The target was an XRE family transcriptional regulator from Desulfobacterales.

Target sequence: MARAPENFAETVKEVRQQLGLSQEELAHELGVSFSTINRWENRKTVPFKLARRQFEAFCERMKEQGKLA

Starting antibody Fv, with heavy and light chains each numbered sequentially: VH: EVKLQESGGGLVQPGGSMKLSCVASGFTFSENGMSWVRQSPEKGLEWVAEIRSKSKNYATHYAESVKGKFIISRDDSKSRLYLQMNSLRAEDTGIYYCVLAESIFSGFDYWGQGTSVTVSS VL: DIQLTQSPAFMAASPGEKVTITCSVSSSIIRSFLHWYQQKSETSPKPWIYGSSNLDSGVPVRFSGSGSGTSYSLTISSMEAEDAATYYCQQSLRSPYTFGGGTKLEIK

Predicted complex (target, then binder):
Amino acid sequence: MARAPENFAETVKEVRQQLGLSQEELAHELGVSFSTINRWENRKTVPFKLARRQFEAFCERMKEQGKLA
Amino acid sequence: EVKLQESGGGLVQPGGSMKLSCVASGFTFSENGMSWVRQSPEKGLEWVAEIRSKSKNYATHYAESVKGKFIISRDDSKSRLYLQMNSLRAEDTGIYYCVLAESIFSGFDYWGQGTSVTVSS
Amino acid sequence: DIQLTQSPAFMAASPGEKVTITCSVSSSIIRSFLHWYQQKSETSPKPWIYGSSNLDSGVPVRFSGSGSGTSYSLTISSMEAEDAATYYCQQSLRSPYTFGGGTKLEIK
Repeated sequence: MARAPENFAETVKEVRQQLGLSQEELAHELGVSFSTINRWENRKTVPFKLARRQFEAFCERMKEQGKLA
Repeated sequence: EVKLQESGGGLVQPGGSMKLSCVASGFTFSENGMSWVRQSPEKGLEWVAEIRSKSKNYATHYAESVKGKFIISRDDSKSRLYLQMNSLRAEDTGIYYCVLAESIFSGFDYWGQGTSVTVSS
Repeated sequence: DIQLTQSPAFMAASPGEKVTITCSVSSSIIRSFLHWYQQKSETSPKPWIYGSSNLDSGVPVRFSGSGSGTSYSLTISSMEAEDAATYYCQQSLRSPYTFGGGTKLEIK
């Protein structure tokens, strides 16, 4: 059972801000709703395993493109 | 339960070669990238090389200090990771660990017990 | 390359003292890529704190981690004899995945 990082909300927000994305733009990139991103960043929900993997895959692509610091 | 076990270390003269092996179990080896990390009193912990999973076309990356000398490789059918070390120098002396990170947001979650490499004349 | 500088290189603490170990990162990184390991003699490093502030399984709650950007720390609220070890920070953002030089912590 993979555990979610305790600071997932902060991680989502930091990644989004570093990439210069609004919550709506990040939602578009991930194929999820704006309200999903908003709930993640405001700690209203802990993402299900599949959603967390989607975010991790997005972050991996951004690392490969040199867009994350 | 993830388990990593290194072997193949020992004493070697400067200029010599050595091949390390790591057997892995308890996870889907072919879906995970793997790394080698070494430790010496002088340099502490130092990441050496990584080899990515099959889906990443087995891409490799090396620390500058070993580029051109070491070759990381893997055999997914045997769940084994390898490190071929050539042109060894005293600075390559240390304990070599096989390591796995479960997530890009975690460090190296699993470490083997290490195998000792001594390069001495 | 991202360089990590740990301070102090060595310290000793009496039982019950608060201990703080710092890790300075040469360029700002997202805190989720900063990790800590504990190593005792004759053993491999053990994951201790991941993503700057998350305790690994089995780590006593007297340990905590904090920081962001270029400055991170590991804190022991009340030193115990079993906490004597060497602690390393590490970044996983981009290769080479560098480690700090370590902080050797002894009990007085």

All structures described here, and every gain, loss or lack of change in binding, were computed rather than measured.

The first step combined light D56S with light L93F and was expected to reduce affinity sharply. Light D56, in CDR-L2, had formed a salt bridge with target R3, while light L93, in CDR-L3, had rested against target L68 and A69. Serine removed the charge and phenylalanine added bulk, but the variant could not be placed reliably on the target, so neither could be singled out. The starting design remained the current lead.

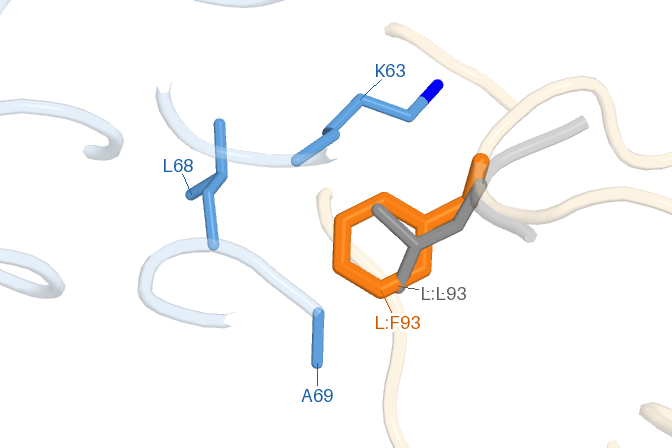
Light L93F near target K63, L68 and A69, with the old side chain gray, the new one orange and target residues blue. These views use one predicted model apiece and draw its polar contacts as dashes; the text follows the consensus of the predictions, so the two can differ.

Light S92D, in CDR-L3, strengthened the modelled interaction and became the current lead. Both serine and aspartate hydrogen-bonded to target K63 through their backbone, and no new salt bridge appeared. The benefit may have been indirect: heavy I104 reached target K63, light I30 reached L68 and light S53 bonded to N7, although heavy S103 and light L93 lost hydrogen bonds.

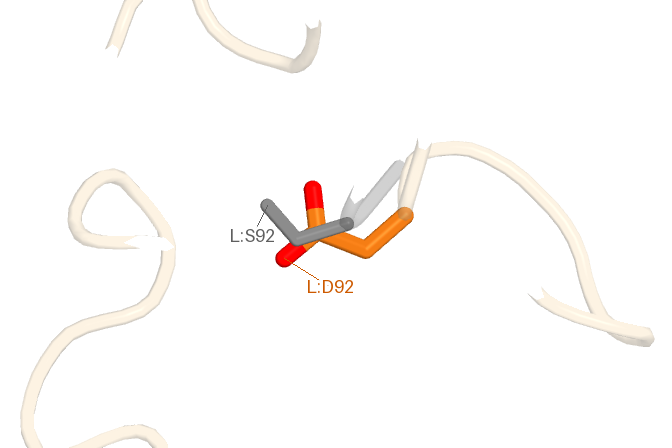
Light S92D, with no target residue near enough to be shown.

With light R31H and light F33Y together in CDR-L1, predicted affinity fell steeply. The arginine had paired with target E14, and the phenylalanine had lain against target K63 and L68. A mostly uncharged histidine would be a poor partner for glutamate, and tyrosine's hydroxyl would need accommodating, but no dependable complex emerged to test either idea.

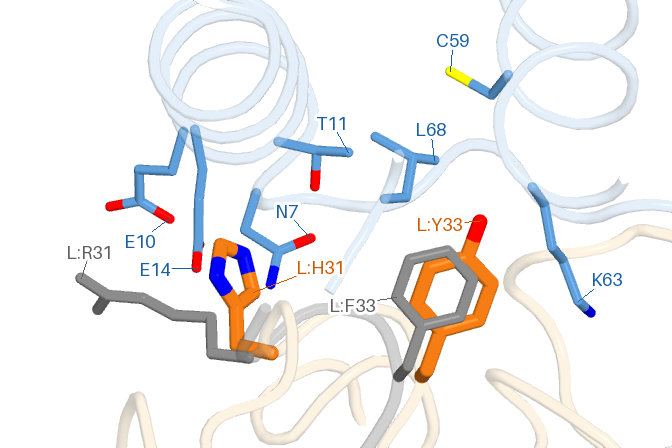
Light R31H and F33Y, with target residues including E10, E14, K63 and L68.

The framework substitution light Y50W left the modelled interaction about as strong as before. Tyrosine had contacted target R3 and P5, whereas tryptophan contacted only P5. The larger ring apparently fitted beside this loop without offering an advantage, and tyrosine was retained.

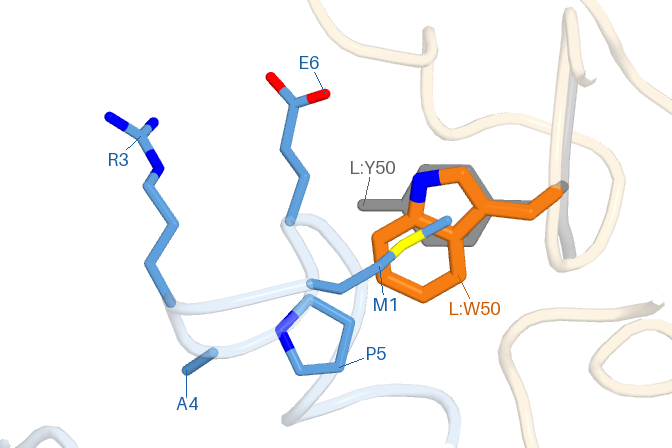
Light Y50W beside the target loop containing R3, P5 and E6.

Light L93A was expected to enhance affinity. Leucine had touched target L68 and A69, and alanine kept only the A69 contact. However, light I30 now formed a backbone-to-backbone hydrogen bond with target A69, and light F33 also reached that residue. The smaller side chain probably let the target's C-terminus settle against CDR-L1. It joined light S92D in the current lead.

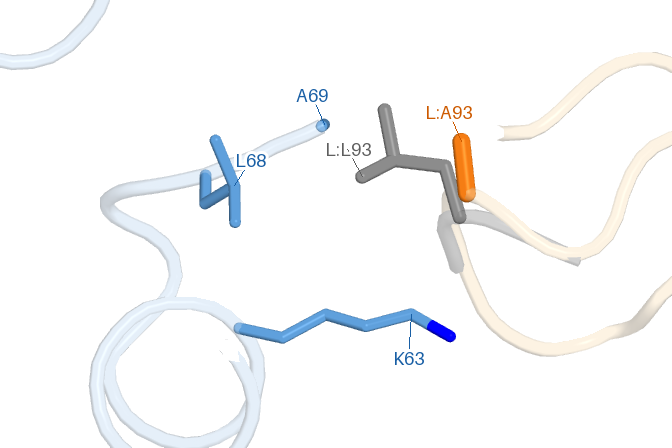
Light L93A with target K63, L68 and A69.

The modelled interaction became weaker with light S32W in CDR-L1. Serine had hydrogen-bonded to target T11, while tryptophan spread across N7, E10, T11 and E14 and bonded to E14. Meanwhile, light R31 lost its backbone bond to target E14, and light S53 and N54 lost their bonds to N7. The rigid ring may have gained its contacts by displacing its neighbors.

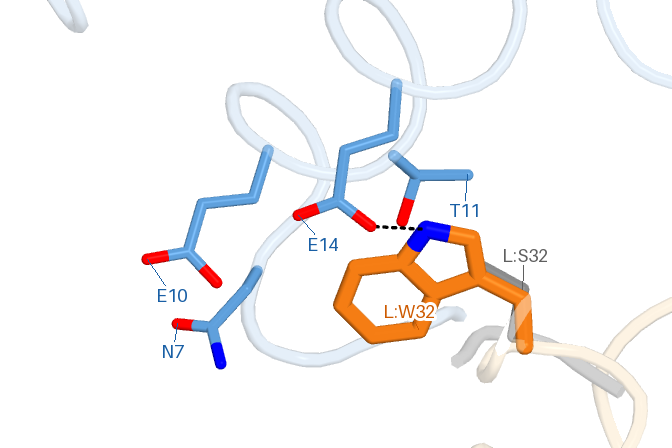
Light S32W with target N7, E10, T11 and E14.

Heavy F105Y, in CDR-H3, produced a large drop in predicted affinity. Phenylalanine had nestled among target T11, F55, E56 and C59. Tyrosine hydrogen-bonded to E56 and touched F8, but left T11, F55 and C59. Its hydroxyl seemed to pull the ring out of a largely nonpolar site, a loss that the new bond did not repay.

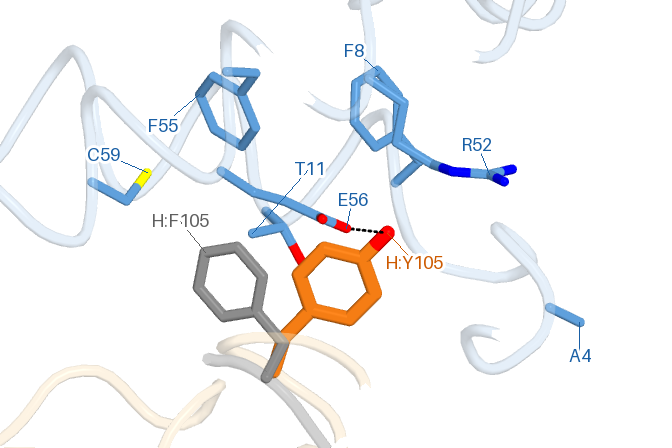
Heavy F105Y among target F8, T11, F55, E56 and C59.

Pairing light I30L with light Y97R made no appreciable difference to predicted affinity. In CDR-L1, leucine preserved isoleucine's contacts with target E14, Q18, L68 and A69 and added V15, as might suit a similar hydrophobic side chain. Neither residue at light 97, in CDR-L3, engaged the target consistently. The pair was not carried forward.

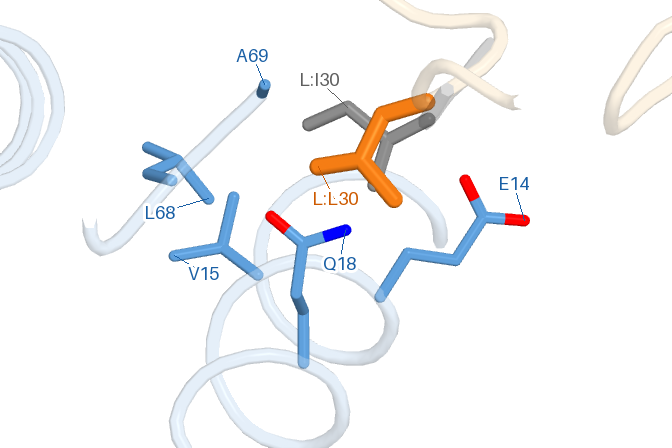
Light I30L with target E14, V15, Q18, L68 and A69.

Light I30N and light Y50E together made the modelled interaction much weaker. Asparagine kept the backbone bond to target A69 and hydrogen-bonded to Q18, but gave up isoleucine's nonpolar contacts. Glutamate lost tyrosine's contact with target R3 and formed no salt bridge in return. Either loss of hydrophobic surface could have been responsible.

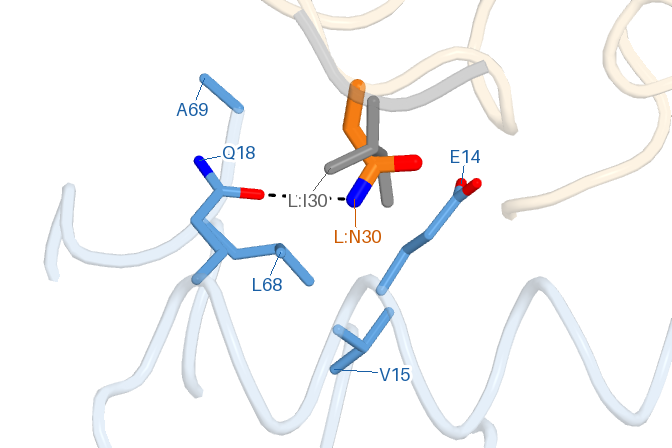
Light I30N with target E14, V15, Q18, L68 and A69.

A severe reduction in affinity was predicted for heavy I104K in CDR-H3. Isoleucine had lain along a target helix, against E56, C59, E60 and K63. Although the glutamates might seem to invite lysine, the variant had no well-defined binding position. The site probably needed a compact hydrophobic group against C59 and the aliphatic parts of the charged side chains.

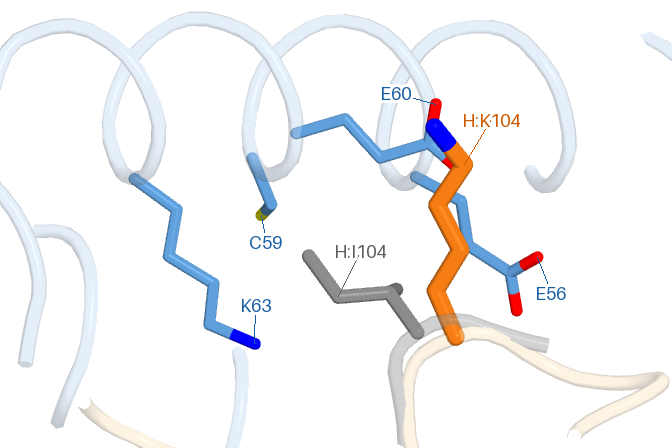
Heavy I104K, overlaid on the earlier design's pose, with target E56, C59, E60 and K63.

Heavy G107Y also weakened the modelled interaction greatly. This CDR-H3 glycine had made no lasting contact with the target, whereas tyrosine touched target R3. The contacts did not explain the decline, though the loop may have depended on glycine's small size or backbone freedom.

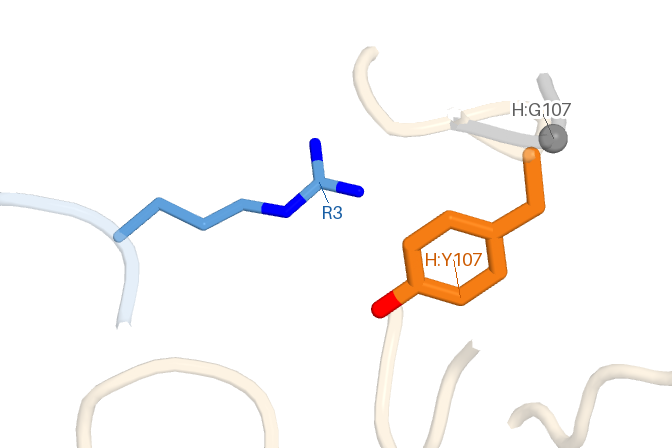
Heavy G107Y beside target R3.

Light S53K, in CDR-L2, was expected to reduce affinity. It exchanged serine's hydrogen bond to target N7 for a salt bridge with E10, and neighboring light N54 lost its bond to the N7 backbone. An exposed ion pair on a flexible side chain was apparently worth less than the short bonds holding this target loop.

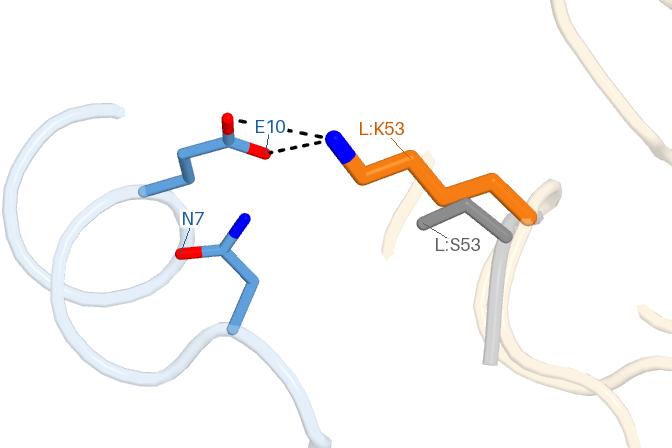
Light S53K with target N7 and E10.

Predicted affinity held roughly steady when heavy Y110E was combined with light F33L. The CDR-H3 tyrosine had only grazed target M1, so glutamate had little contact to lose. Leucine merely brushed target K63 and A69, where phenylalanine had pressed against these and L68. New contacts from light I30 to target V15 and light R31 to E10 may have compensated. The current lead was unchanged.

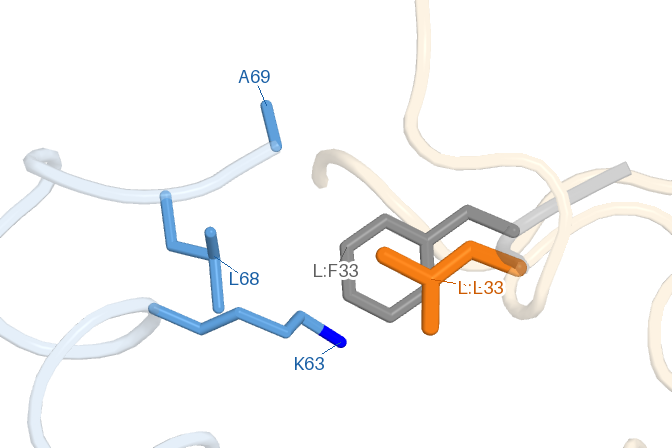
Light F33L with target K63, L68 and A69.

Heavy E102F, in CDR-H3, made the modelled interaction weaker. Glutamate had scarcely reached target M1, and phenylalanine made fuller contact with it. The contacts gave no clear reason for the result, although covering a probably mobile chain end may have offered little reward.

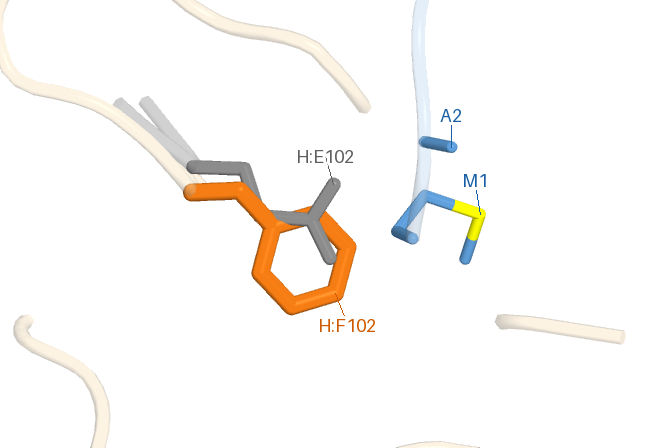
Heavy E102F with target M1 and A2.

The combination of light I30E and light R94K was expected to reduce affinity substantially. Glutamate bonded to target Q18 and kept the backbone bond to A69, but lost isoleucine's nonpolar contacts and brought a negative charge close to E14. In CDR-L3, lysine lost arginine's contact with target A69. Repulsion plausibly contributed, though the two effects could not be separated.

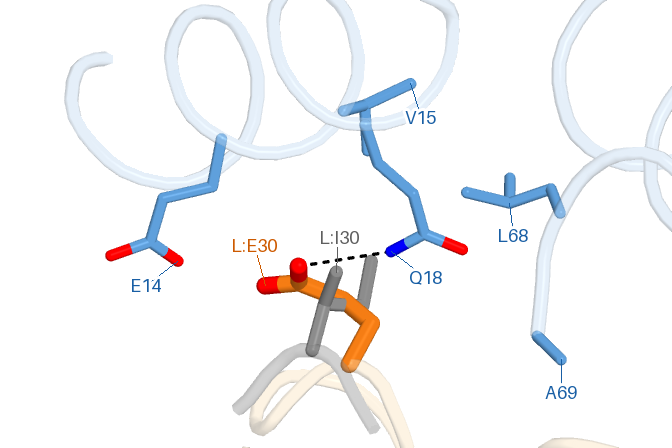
Light I30E with target E14, V15, Q18, L68 and A69.

Heavy D109N with light S32Q gave a stronger modelled interaction and became the current lead. At heavy 109, in CDR-H3, both residues only skimmed target R3. Glutamine at light 32 kept serine's hydrogen bond to target T11, lay against that residue and added a bond to E14, although heavy F105 lost contact with target F55 and light I30 with E14. A slender, flexible amide may have fitted this helix better than tryptophan had, but neither substitution was tested alone.

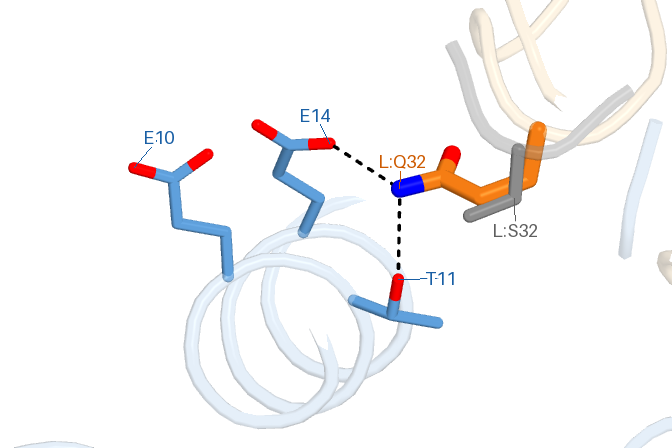
Light S32Q with target E10, T11 and E14.

The best design overall thus carried light S32Q, S92D and L93A and heavy D109N. Its interface was modelled with confidence, and its predicted binding was much stronger than that of the starting design.

Final sequence: VH: EVKLQESGGGLVQPGGSMKLSCVASGFTFSENGMSWVRQSPEKGLEWVAEIRSKSKNYATHYAESVKGKFIISRDDSKSRLYLQMNSLRAEDTGIYYCVLAESIFSGFNYWGQGTSVTVSS VL: DIQLTQSPAFMAASPGEKVTITCSVSSSIIRQFLHWYQQKSETSPKPWIYGSSNLDSGVPVRFSGSGSGTSYSLTISSMEAEDAATYYCQQDARSPYTFGGGTKLEIK

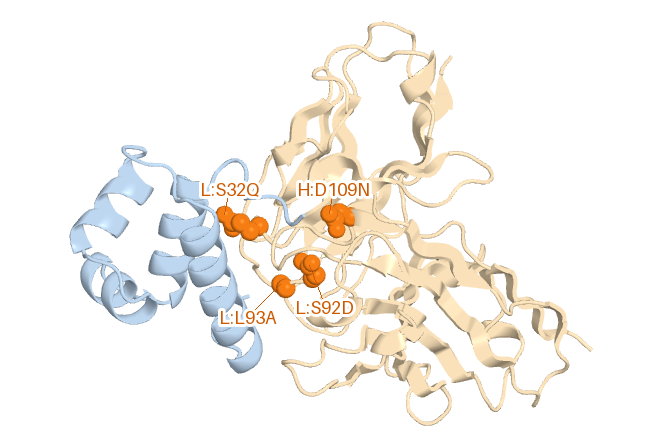
The final complex, with the target pale blue, the binder pale orange and side chains that differ from the start as orange spheres.

For this target, the predictions favored hydrophobic anchors surrounded by well-placed polar groups. Heavy I104 and F105 covered the helical surface around target C59, where a lysine at 104 or an added hydroxyl at 105 was costly. Light 30 suited isoleucine or leucine near target Q18, L68 and A69, and both paired variants with a polar residue there fared badly. A small alanine at light 93 appeared to make room for the target's C-terminus, and aspartate was preferred to serine at light 92.

Around these anchors, the favored design placed light R31 against target E10 and E14, heavy R52 and K56 against target E64, and light D56 and an aromatic light 50 against target R3, although these roles were mostly untested or tested only in pairs. Light 32 suited a modest hydrogen-bonding side chain, with glutamine present in the best design. The predictions argued for keeping light S53 and heavy G107, and against large rings at light 32, heavy 102 or heavy 107. A new hydrogen bond or salt bridge was generally not worth the loss of an established fit.